# Shaping a nanobody against a YciI family protein

The starting design is a 126-residue nanobody, modelled with its three binding loops, CDR1 to CDR3, against a YciI family protein from Telluribacter. The structures and outcomes described here are computed by a structural model and, though plausible, have not been checked by experiment.

Target: MLYVIHAYDYTDEQALQRRLEVRPQHLETVRQLKADGHFVIGGALLSPDDQMIGSMMVVDFADETSLRQWLDHDPYVQGRVWEKIDVKPFREAKV

Starting nanobody: QVQLVESGGGLVQAGGSLRLSCAASGRITGNYMIGWFRQAQGKEREFVATIFWSVPLTYYTNSVKGRFTISRDDATNTVYLQMNSLKPEDTAIYYCAALNIFDDYDKPDERTYSYWGQGTQVTVSS

The two are predicted to dock like this:
């Protein structure tokens, strides 16, 4: 089952610094997710001045429970980078 | 594309100071780290220091902490390495390097830096 994740960063003055400090660890977890066949596409959401303010991912998991368990271990959750995480079932348009 | 030109290398006595400059041309955005690596003759190239363009985050290798300071000037797209209390062991070719944090793994590892200058020689006499 595909899921789309929109994650929204905290907006305090230190939020971008926290994201950048833990980003290497986050990218490593995403590389492992890709190697395990669970990652379709993802990246940073940008402000108009090109700063990272959130994330979007499309992932393939058996169910939302297994996805939520994986998200709990993400360095961006543990490091207070993502304030809110929205998860929706997703179906790609075939064009 | 980013092009990097180092300057400010030279000969200095031990205990002296030197300031390296790295002028970046092309489009530098807040999504870059710009840093310094060095290679002594017969040794592998090693990380020295790096700075994020967008936030006040810097990283230093342990052997230069407290002696070297990396900084940037947004108006001139220039990164500086202020090197104080220089030792003969600091003798090396110093390379400026840039990493777009969207292109690869975001850590101070030379394999993740995509753009490199030609290097500037620093020689510290005893």
């Amino acid at each position: 089952m595909l899921y789309v994740i929109h994650a929204y960063d905290y907006t305090d003055e230190q939020a971008l610094q926290r994201r950048l400090e833990v980003r290497p660890q986050h990218l490593e977890t995403v590389r492992q997710l890709k190697a395990d066949g669970h990652f379709v596409i993802g990246g940073a959401l940008l402000s108009p001045d090109d700063q990272m303010i959130g994330s979007m991912m499309v992932v393939d998991f058996a169910d939302e429970t297994s996805l939520r368990q994986w998200l709990d271990h993400d360095p961006y959750v543990q490091g207070r980078v993502w304030e809110k995480i929205d998860v929706k079932p997703f179906r790609e348009a075939k064009v | 594309q980013v092009q990097l030109v180092e300057s400010g290398g030279g000969l200095v006595q031990a205990g002296g100071s030197l300031r390296l400059s790295c002028a970046a041309s092309g489009r530098i955005t807040g999504n870059y780290m710009i840093g310094w690596f060095r290679q002594a003759q017969g040794k592998e190239r090693e990380f020295v220091a790096t700075i994020f363009w967008s936030v006040p985050l810097t990283y230093y290798t342990n052997s230069v902490k407290g002696r070297f300071t990396i900084s940037r000037d947004d108006a001139t797209n220039t990164v500086y390495l202020q090197m104080n209390s220089l030792k003969p062991e600091d003798t090396a070719i110093y390379y400026c390097a840039a990493l777009n944090i969207f292109d690869d793994y975001d850590k101070p590892d030379e394999r993740t830096y995509s753009y490199w200058g030609q290097g500037t020689q620093v020689t510290v006499s005893s």

Numbering runs sequentially along each chain, with no antibody scheme. In CDR1, N31 hydrogen-bonds to the target's D50. In CDR2, F52, V55 and L57 cover a helical patch around the target's L20. CDR3 sets I101 and F102 against the target's M52 and Y105 against its P24, while D104 forms a salt bridge with its R31.

Mutations always belong to the nanobody. Each trial is made from and compared with the baseline, the best design so far.

## CDR2 and CDR3 on the helical face

Problem, trial 1: What does F52Y/V55Y/Y105I do across CDR2 and CDR3?

Solution: It ranks worse, and the model cannot place the nanobody reliably. In the baseline, F52 and V55 lie against the target's L20, and Y105 against its P24. Tyrosines may crowd the leucine patch, but the three mutations cannot be judged separately.

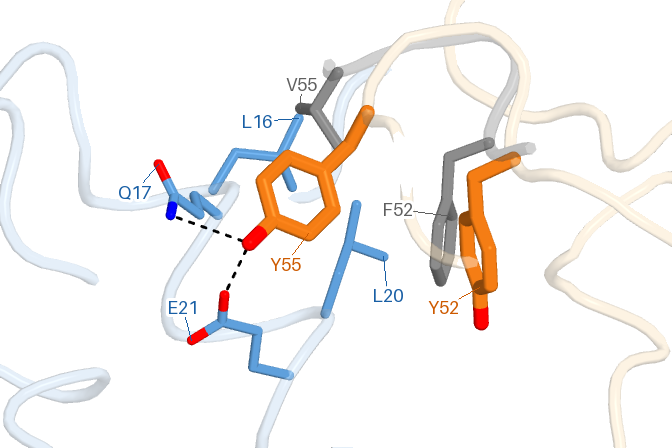
V55Y and F52Y by target L16, Q17, L20 and E21, with old side chains gray, new ones orange and target residues blue. In every panel, a dashed line is a polar contact in that particular model; the text counts only contacts that most of the models share.

Problem, trial 2: How does Y105E fare in CDR3?

Solution: Predicted affinity is far lower, with no trustworthy pose. The ring that covers the target's P24 becomes a carboxylate, probably a poor partner for proline's nonpolar surface.

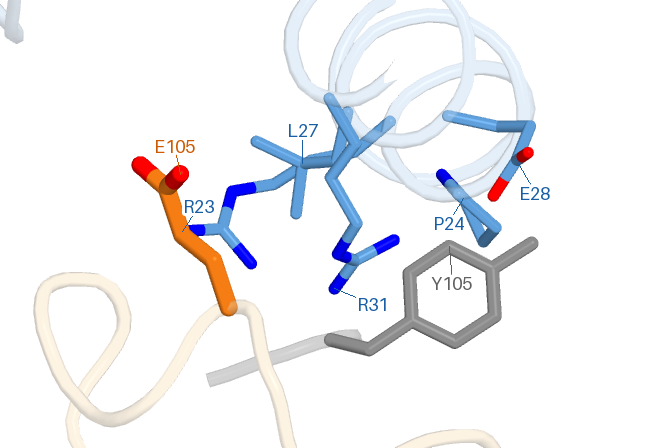
Y105E near target P24, L27, E28 and R31.

Problem, trial 3: What about Y105V at the same position?

Solution: It comes out about level, so the baseline stays. Valine gives up the target's P24 and only grazes its R31; the I101 contact with target M52 and the D104 salt bridge also go. The contacts do not explain why these losses cost so little.

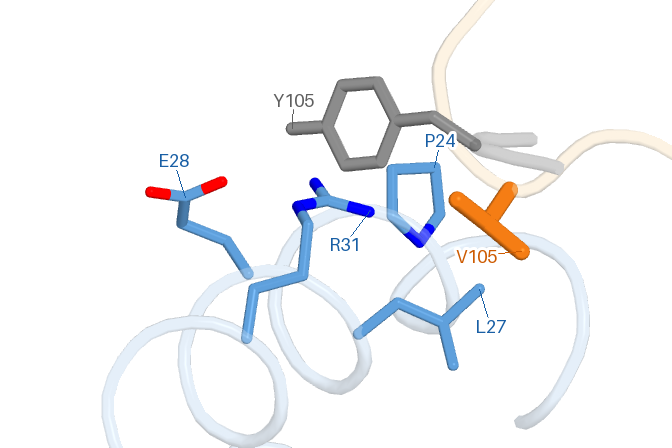
Y105V near target P24, L27 and R31.

## The hydrophobic contacts

Problem, trial 4: What follows from L57D/F102M, in CDR2 and CDR3?

Solution: The pair comes out behind in the prediction, its placement uncertain. L57 normally spans the target's Q17, L20 and E21, and F102 rests on its L46 and M52. Aspartate might be repelled by E21, or methionine might fill the ring's space poorly.

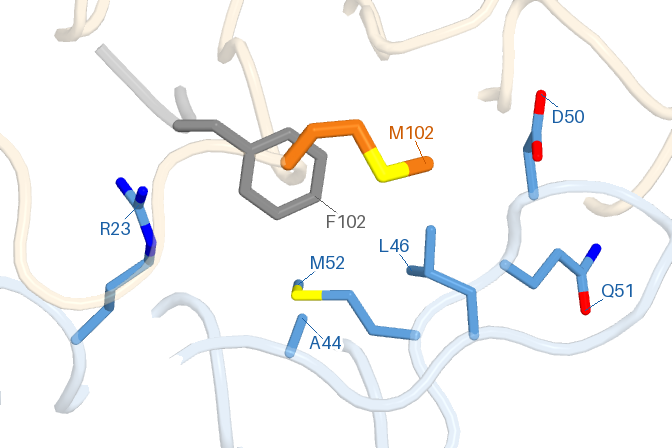
F102M by target L46 and M52.

Problem, trial 5: Where does F52E/L57I, both in CDR2, leave the design?

Solution: It ranks worse, and no dependable complex emerges. Both original residues touch the target's L20. Isoleucine keeps a hydrocarbon there, whereas glutamate brings a charge, which makes F52E the likelier cause.

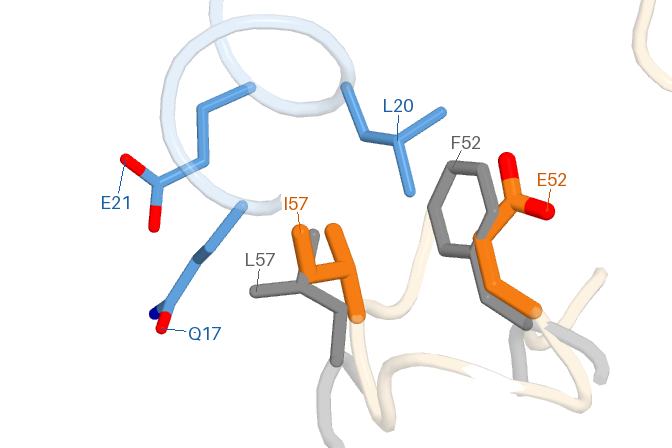
L57I and F52E by target Q17, L20 and E21.

Problem, trial 6: What is the effect of I101F in CDR3?

Solution: It is predicted to impair binding and leaves the pose in doubt. I101 meets the target's M52 with its side chain and hydrogen-bonds to target R23 through its backbone. A ring may be too bulky for that arrangement.

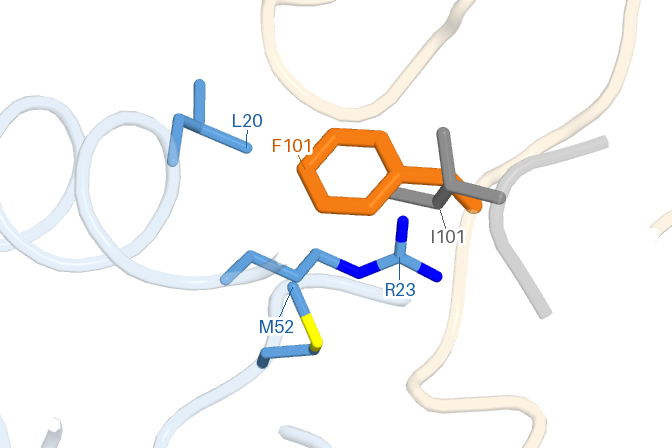
I101F among target L20, R23 and M52.

Problem, trial 7: How does CDR2 respond to F52L/S54A?

Solution: The variant falls far behind in the prediction, without a settled pose. F52 lies on the target's L20, while S54 only skims its L16 and L20. Losing the broad ring could matter, as could losing serine's hydroxyl.

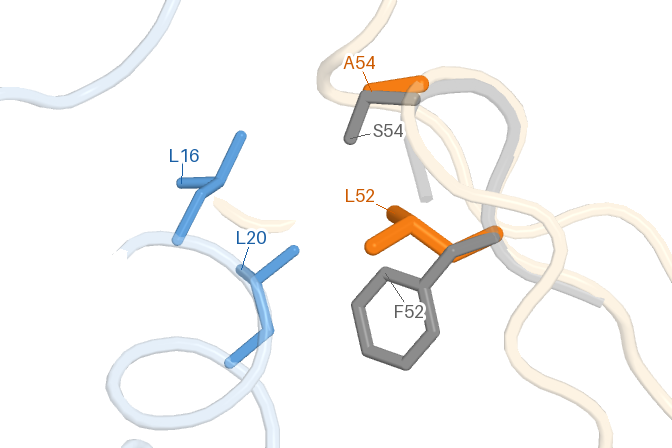
F52L and S54A, laid onto the earlier pose, near target L16 and L20.

Problem, trial 8: What happens with L57S/Y105H/D106N, spanning CDR2 and CDR3?

Solution: It ranks far worse, and the model is unsure where it sits. D106 has no lasting contact to lose, but L57 and Y105 cover the target's L20 and P24, respectively. Smaller, more polar replacements plausibly weaken both patches.

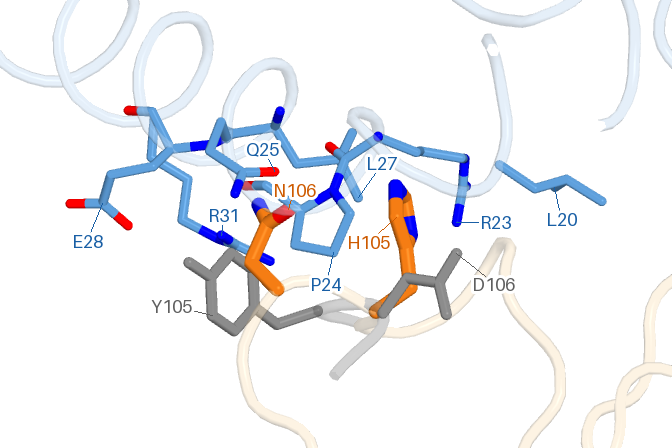
Y105H and D106N, laid onto the earlier pose, near target R23, P24 and R31.

## CDR1 and the contacts across the site

Problem, trial 9: What does T29Y do in CDR1?

Solution: The prediction is essentially unchanged, and the mutation is not kept. Tyrosine brushes the target's D50 just as threonine does. Elsewhere, Y105 gains a hydrogen bond to the backbone of target L20 and a contact with target R23, without a clear benefit.

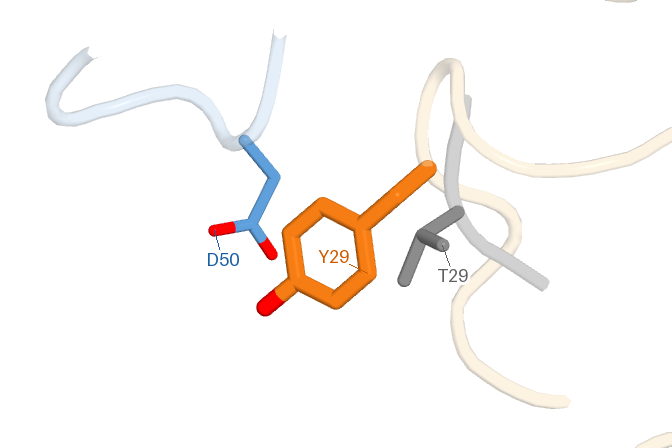
T29Y beside target D50.

Problem, trial 10: How does L57I fare alone in CDR2?

Solution: It ranks about the same, so leucine stays. Isoleucine covers the same target residues, Q17, L20 and E21. That tolerance strengthens the suspicion against F52E in trial 5.

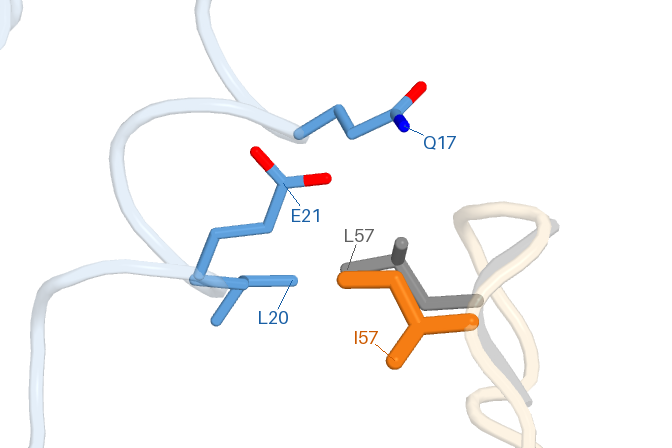
L57I against target Q17, L20 and E21.

Problem, trial 11: What comes of N31L in CDR1?

Solution: Predicted affinity drops sharply, and no reliable pose remains. The amide of N31 can hydrogen-bond to the target's D50, including its backbone. Leucine is similar in size but cannot make those bonds, which probably explains the loss.

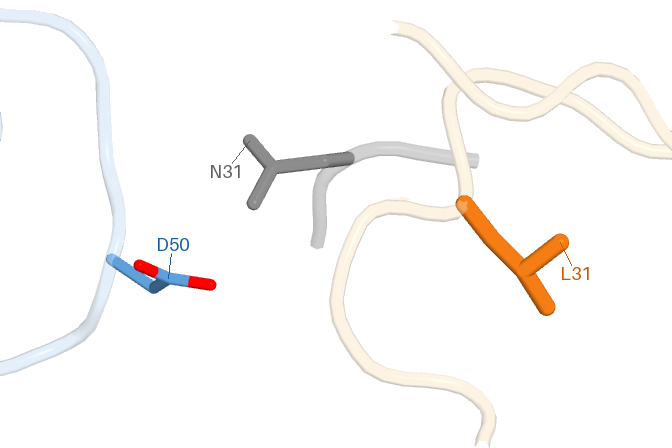
N31L, laid onto the earlier pose, beside target D50.

Problem, trial 12: And N31V/F102Y, in CDR1 and CDR3?

Solution: This pair ranks worse, with an uncertain placement. Valine also lacks an amide for the target's D50, and tyrosine brings a hydroxyl toward its nonpolar L46 and M52. Either could contribute.

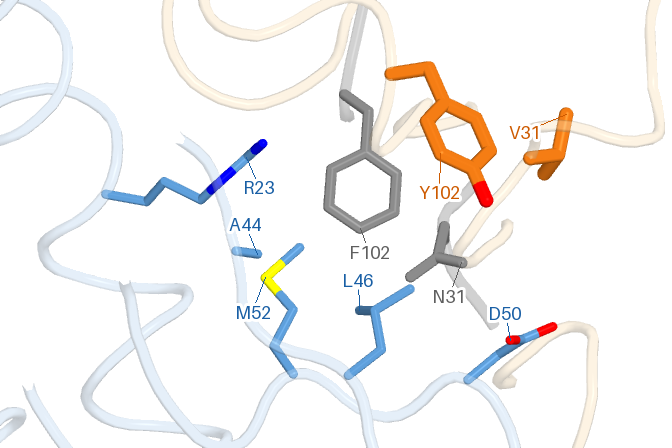
F102Y and N31V near target L46, D50 and M52.

## The flanks of the loops

Problem, trial 13: What does N100S do in CDR3?

Solution: It comes out ahead in the prediction and becomes the baseline. Asparagine has no steady partner and serine scarcely reaches the target's R23, but the pose shifts. P56 now meets target Q17, I101 meets target L20, and the F102 backbone hydrogen-bonds to R23, although D104 loses its salt bridge. The smaller residue may let the loop settle differently.

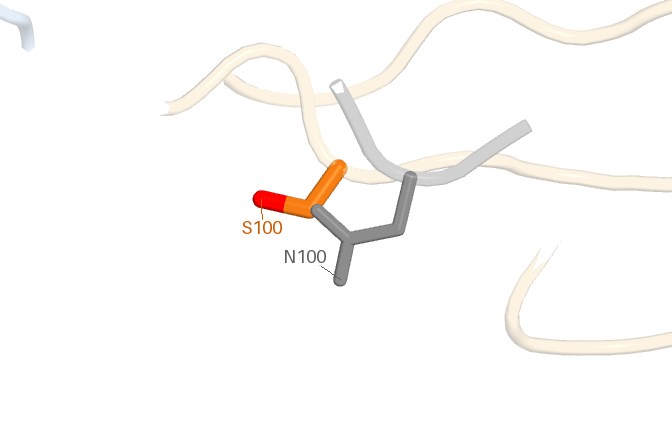
N100S, with no target residue close enough to draw.

Problem, trial 14: How does G30K/L99I, in CDR1 and CDR3, compare?

Solution: It is predicted to improve binding, and both mutations carry forward. G30 only skims the target's Q51, whereas lysine forms a salt bridge with target D49 and hydrogen-bonds to its backbone. Position 99 has no steady contact either way.

The pose shifts again. D104 regains target R31, and Y105 hydrogen-bonds to the backbone of target L20. D103 trades salt bridges with target R19 and R23 for a backbone hydrogen bond to R23, and I101 leaves target M52. The lysine's charge pairing is an appealing explanation, but L99I may contribute.

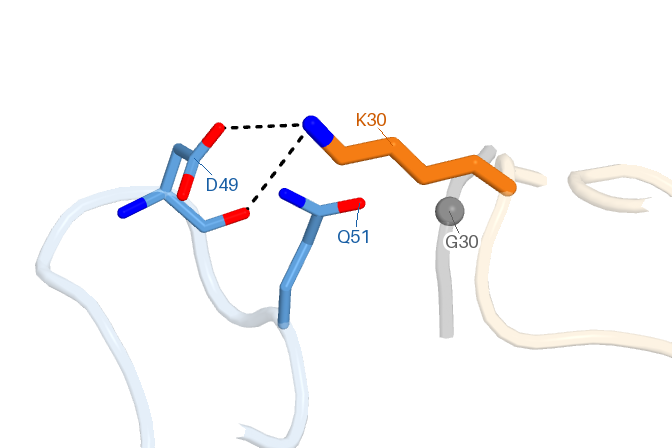
G30K by target D49 and Q51.

Problem, trial 15: What is the result of K107P in CDR3?

Solution: Predicted affinity is higher, and proline joins the baseline. Lysine sits near the target's R31, positive charge beside positive charge. Proline only lightly touches target P24, and L57 loses target Q17, so the gain probably comes from relieved repulsion or a stiffer loop.

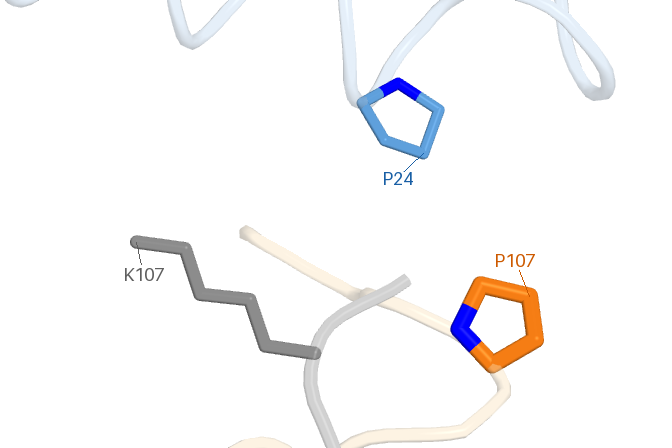
K107P near target P24, with the old binder laid onto the new pose.

Problem, trial 16: What does W53L/I101V/D106Y do across CDR2 and CDR3?

Solution: It ranks better, and all three are kept. Position 53 has no lasting contact before or after. V101 gives up the target's L20 but keeps the backbone hydrogen bond to its R23. Y106 lies against target P24, where aspartate had no steady partner.

N31 regains the backbone of target D50 and L57 regains target Q17, while D104 stops touching target L27 and the Y105 side chain eases off target L20. A ring on proline is a plausible gain, though no mutation here is tested alone.

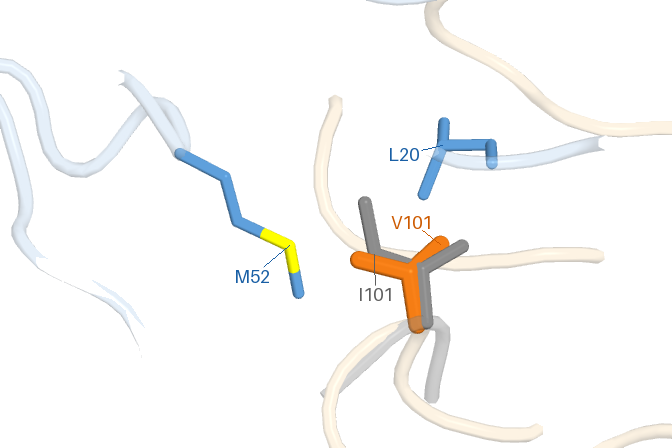
I101V near target L20 and M52.

## The surface around L20 and P24

Problem, trial 17: How does L57R/Y105V fare in CDR2 and CDR3?

Solution: It comes out far behind in the prediction, with no convincing pose. Arginine might pair with the target's E21, but replaces a compact hydrophobe on its L20. Valine cannot reproduce the Y105 hydrogen bond to the L20 backbone. Y105V was neutral before that bond formed, so either mutation could be responsible now.

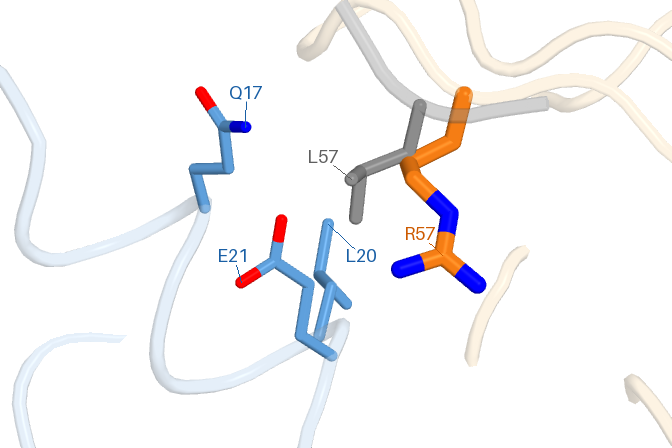
L57R by target Q17, L20 and E21.

Problem, trial 18: What follows from V55S/L57S/Y106I in the same two loops?

Solution: Predicted affinity is much lower, and the placement becomes unreliable. Serines replace the hydrocarbon covering the target's L16, Q17, L20 and E21, and the Y106 ring is removed from its P24. Lost nonpolar coverage is the likely cost, though its share at each position is unknown.

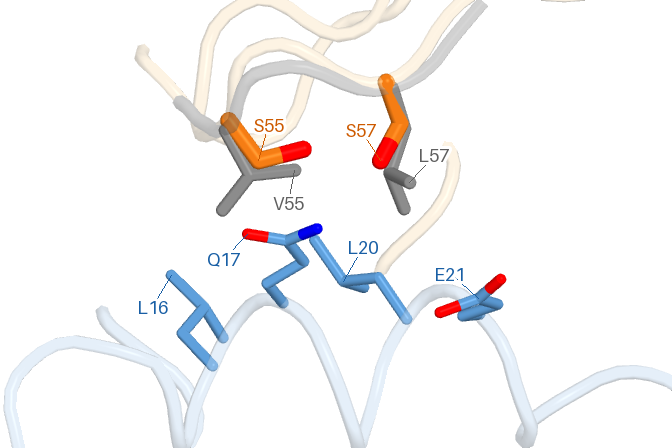
L57S and V55S, laid onto the earlier pose, near target L16, Q17, L20 and E21.

Problem, trial 19: What does Y105H do alone in CDR3?

Solution: It ranks far worse. Tyrosine lies along the target's R23 and P24 and hydrogen-bonds to its L20 backbone; histidine holds no steady contact. The F102 and D103 backbone bonds to R23 disappear, as does the D104 salt bridge. In this baseline, tyrosine appears to brace the neighboring loop.

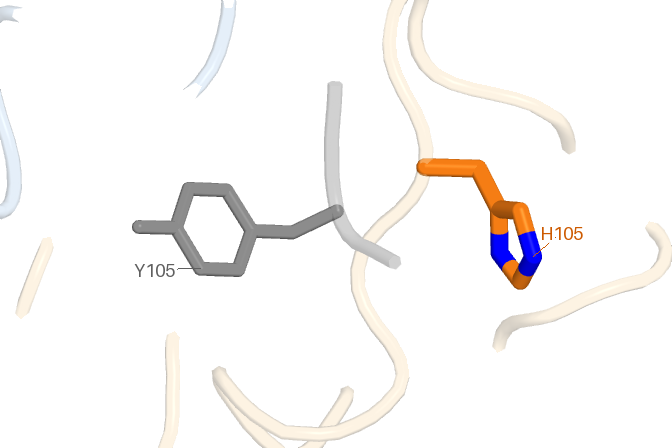
Y105H, with the old binder laid onto the new pose and no target residue close enough to draw.

## The interface as a whole

The best design comes from trial 16 and carries G30K/W53L/L99I/N100S/I101V/D106Y/K107P. It ranks far better than the start, and its predicted interface is confident.

Final nanobody: QVQLVESGGGLVQAGGSLRLSCAASGRITKNYMIGWFRQAQGKEREFVATIFLSVPLTYYTNSVKGRFTISRDDATNTVYLQMNSLKPEDTAIYYCAAISVFDDYYPPDERTYSYWGQGTQVTVSS

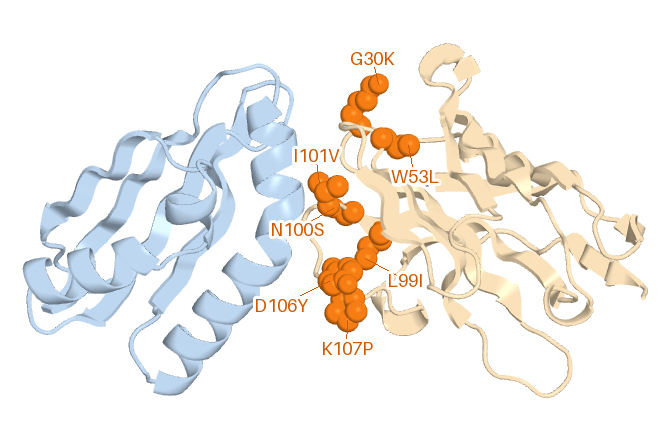
The final complex, target pale blue and nanobody pale orange, with side chains that differ from the start as orange spheres.

The predictions favor hydrophobic cover for the target's helical patch around L20, supplied by F52, V55, P56 and leucine, or probably isoleucine, at 57. They favor F102 on the target's L46 and M52, and tyrosines at 105 and 106 on its P24.

Polar anchors hold the rest of the modelled interface. The N31 amide meets the backbone of target D50, the backbone of nanobody residues 101 to 103 meets target R23, and acidic D104 meets target R31. Serine suits position 100. K30 is retained, although its salt bridge is not among the final design's main contacts.

The predictions argue against a hydrophobe at 31, a bulky ring at 101, glutamate or histidine at 105, and a positive charge near the target's R31. On the less direct evidence of combined mutations, they also discourage charged or small polar side chains over the target's L20.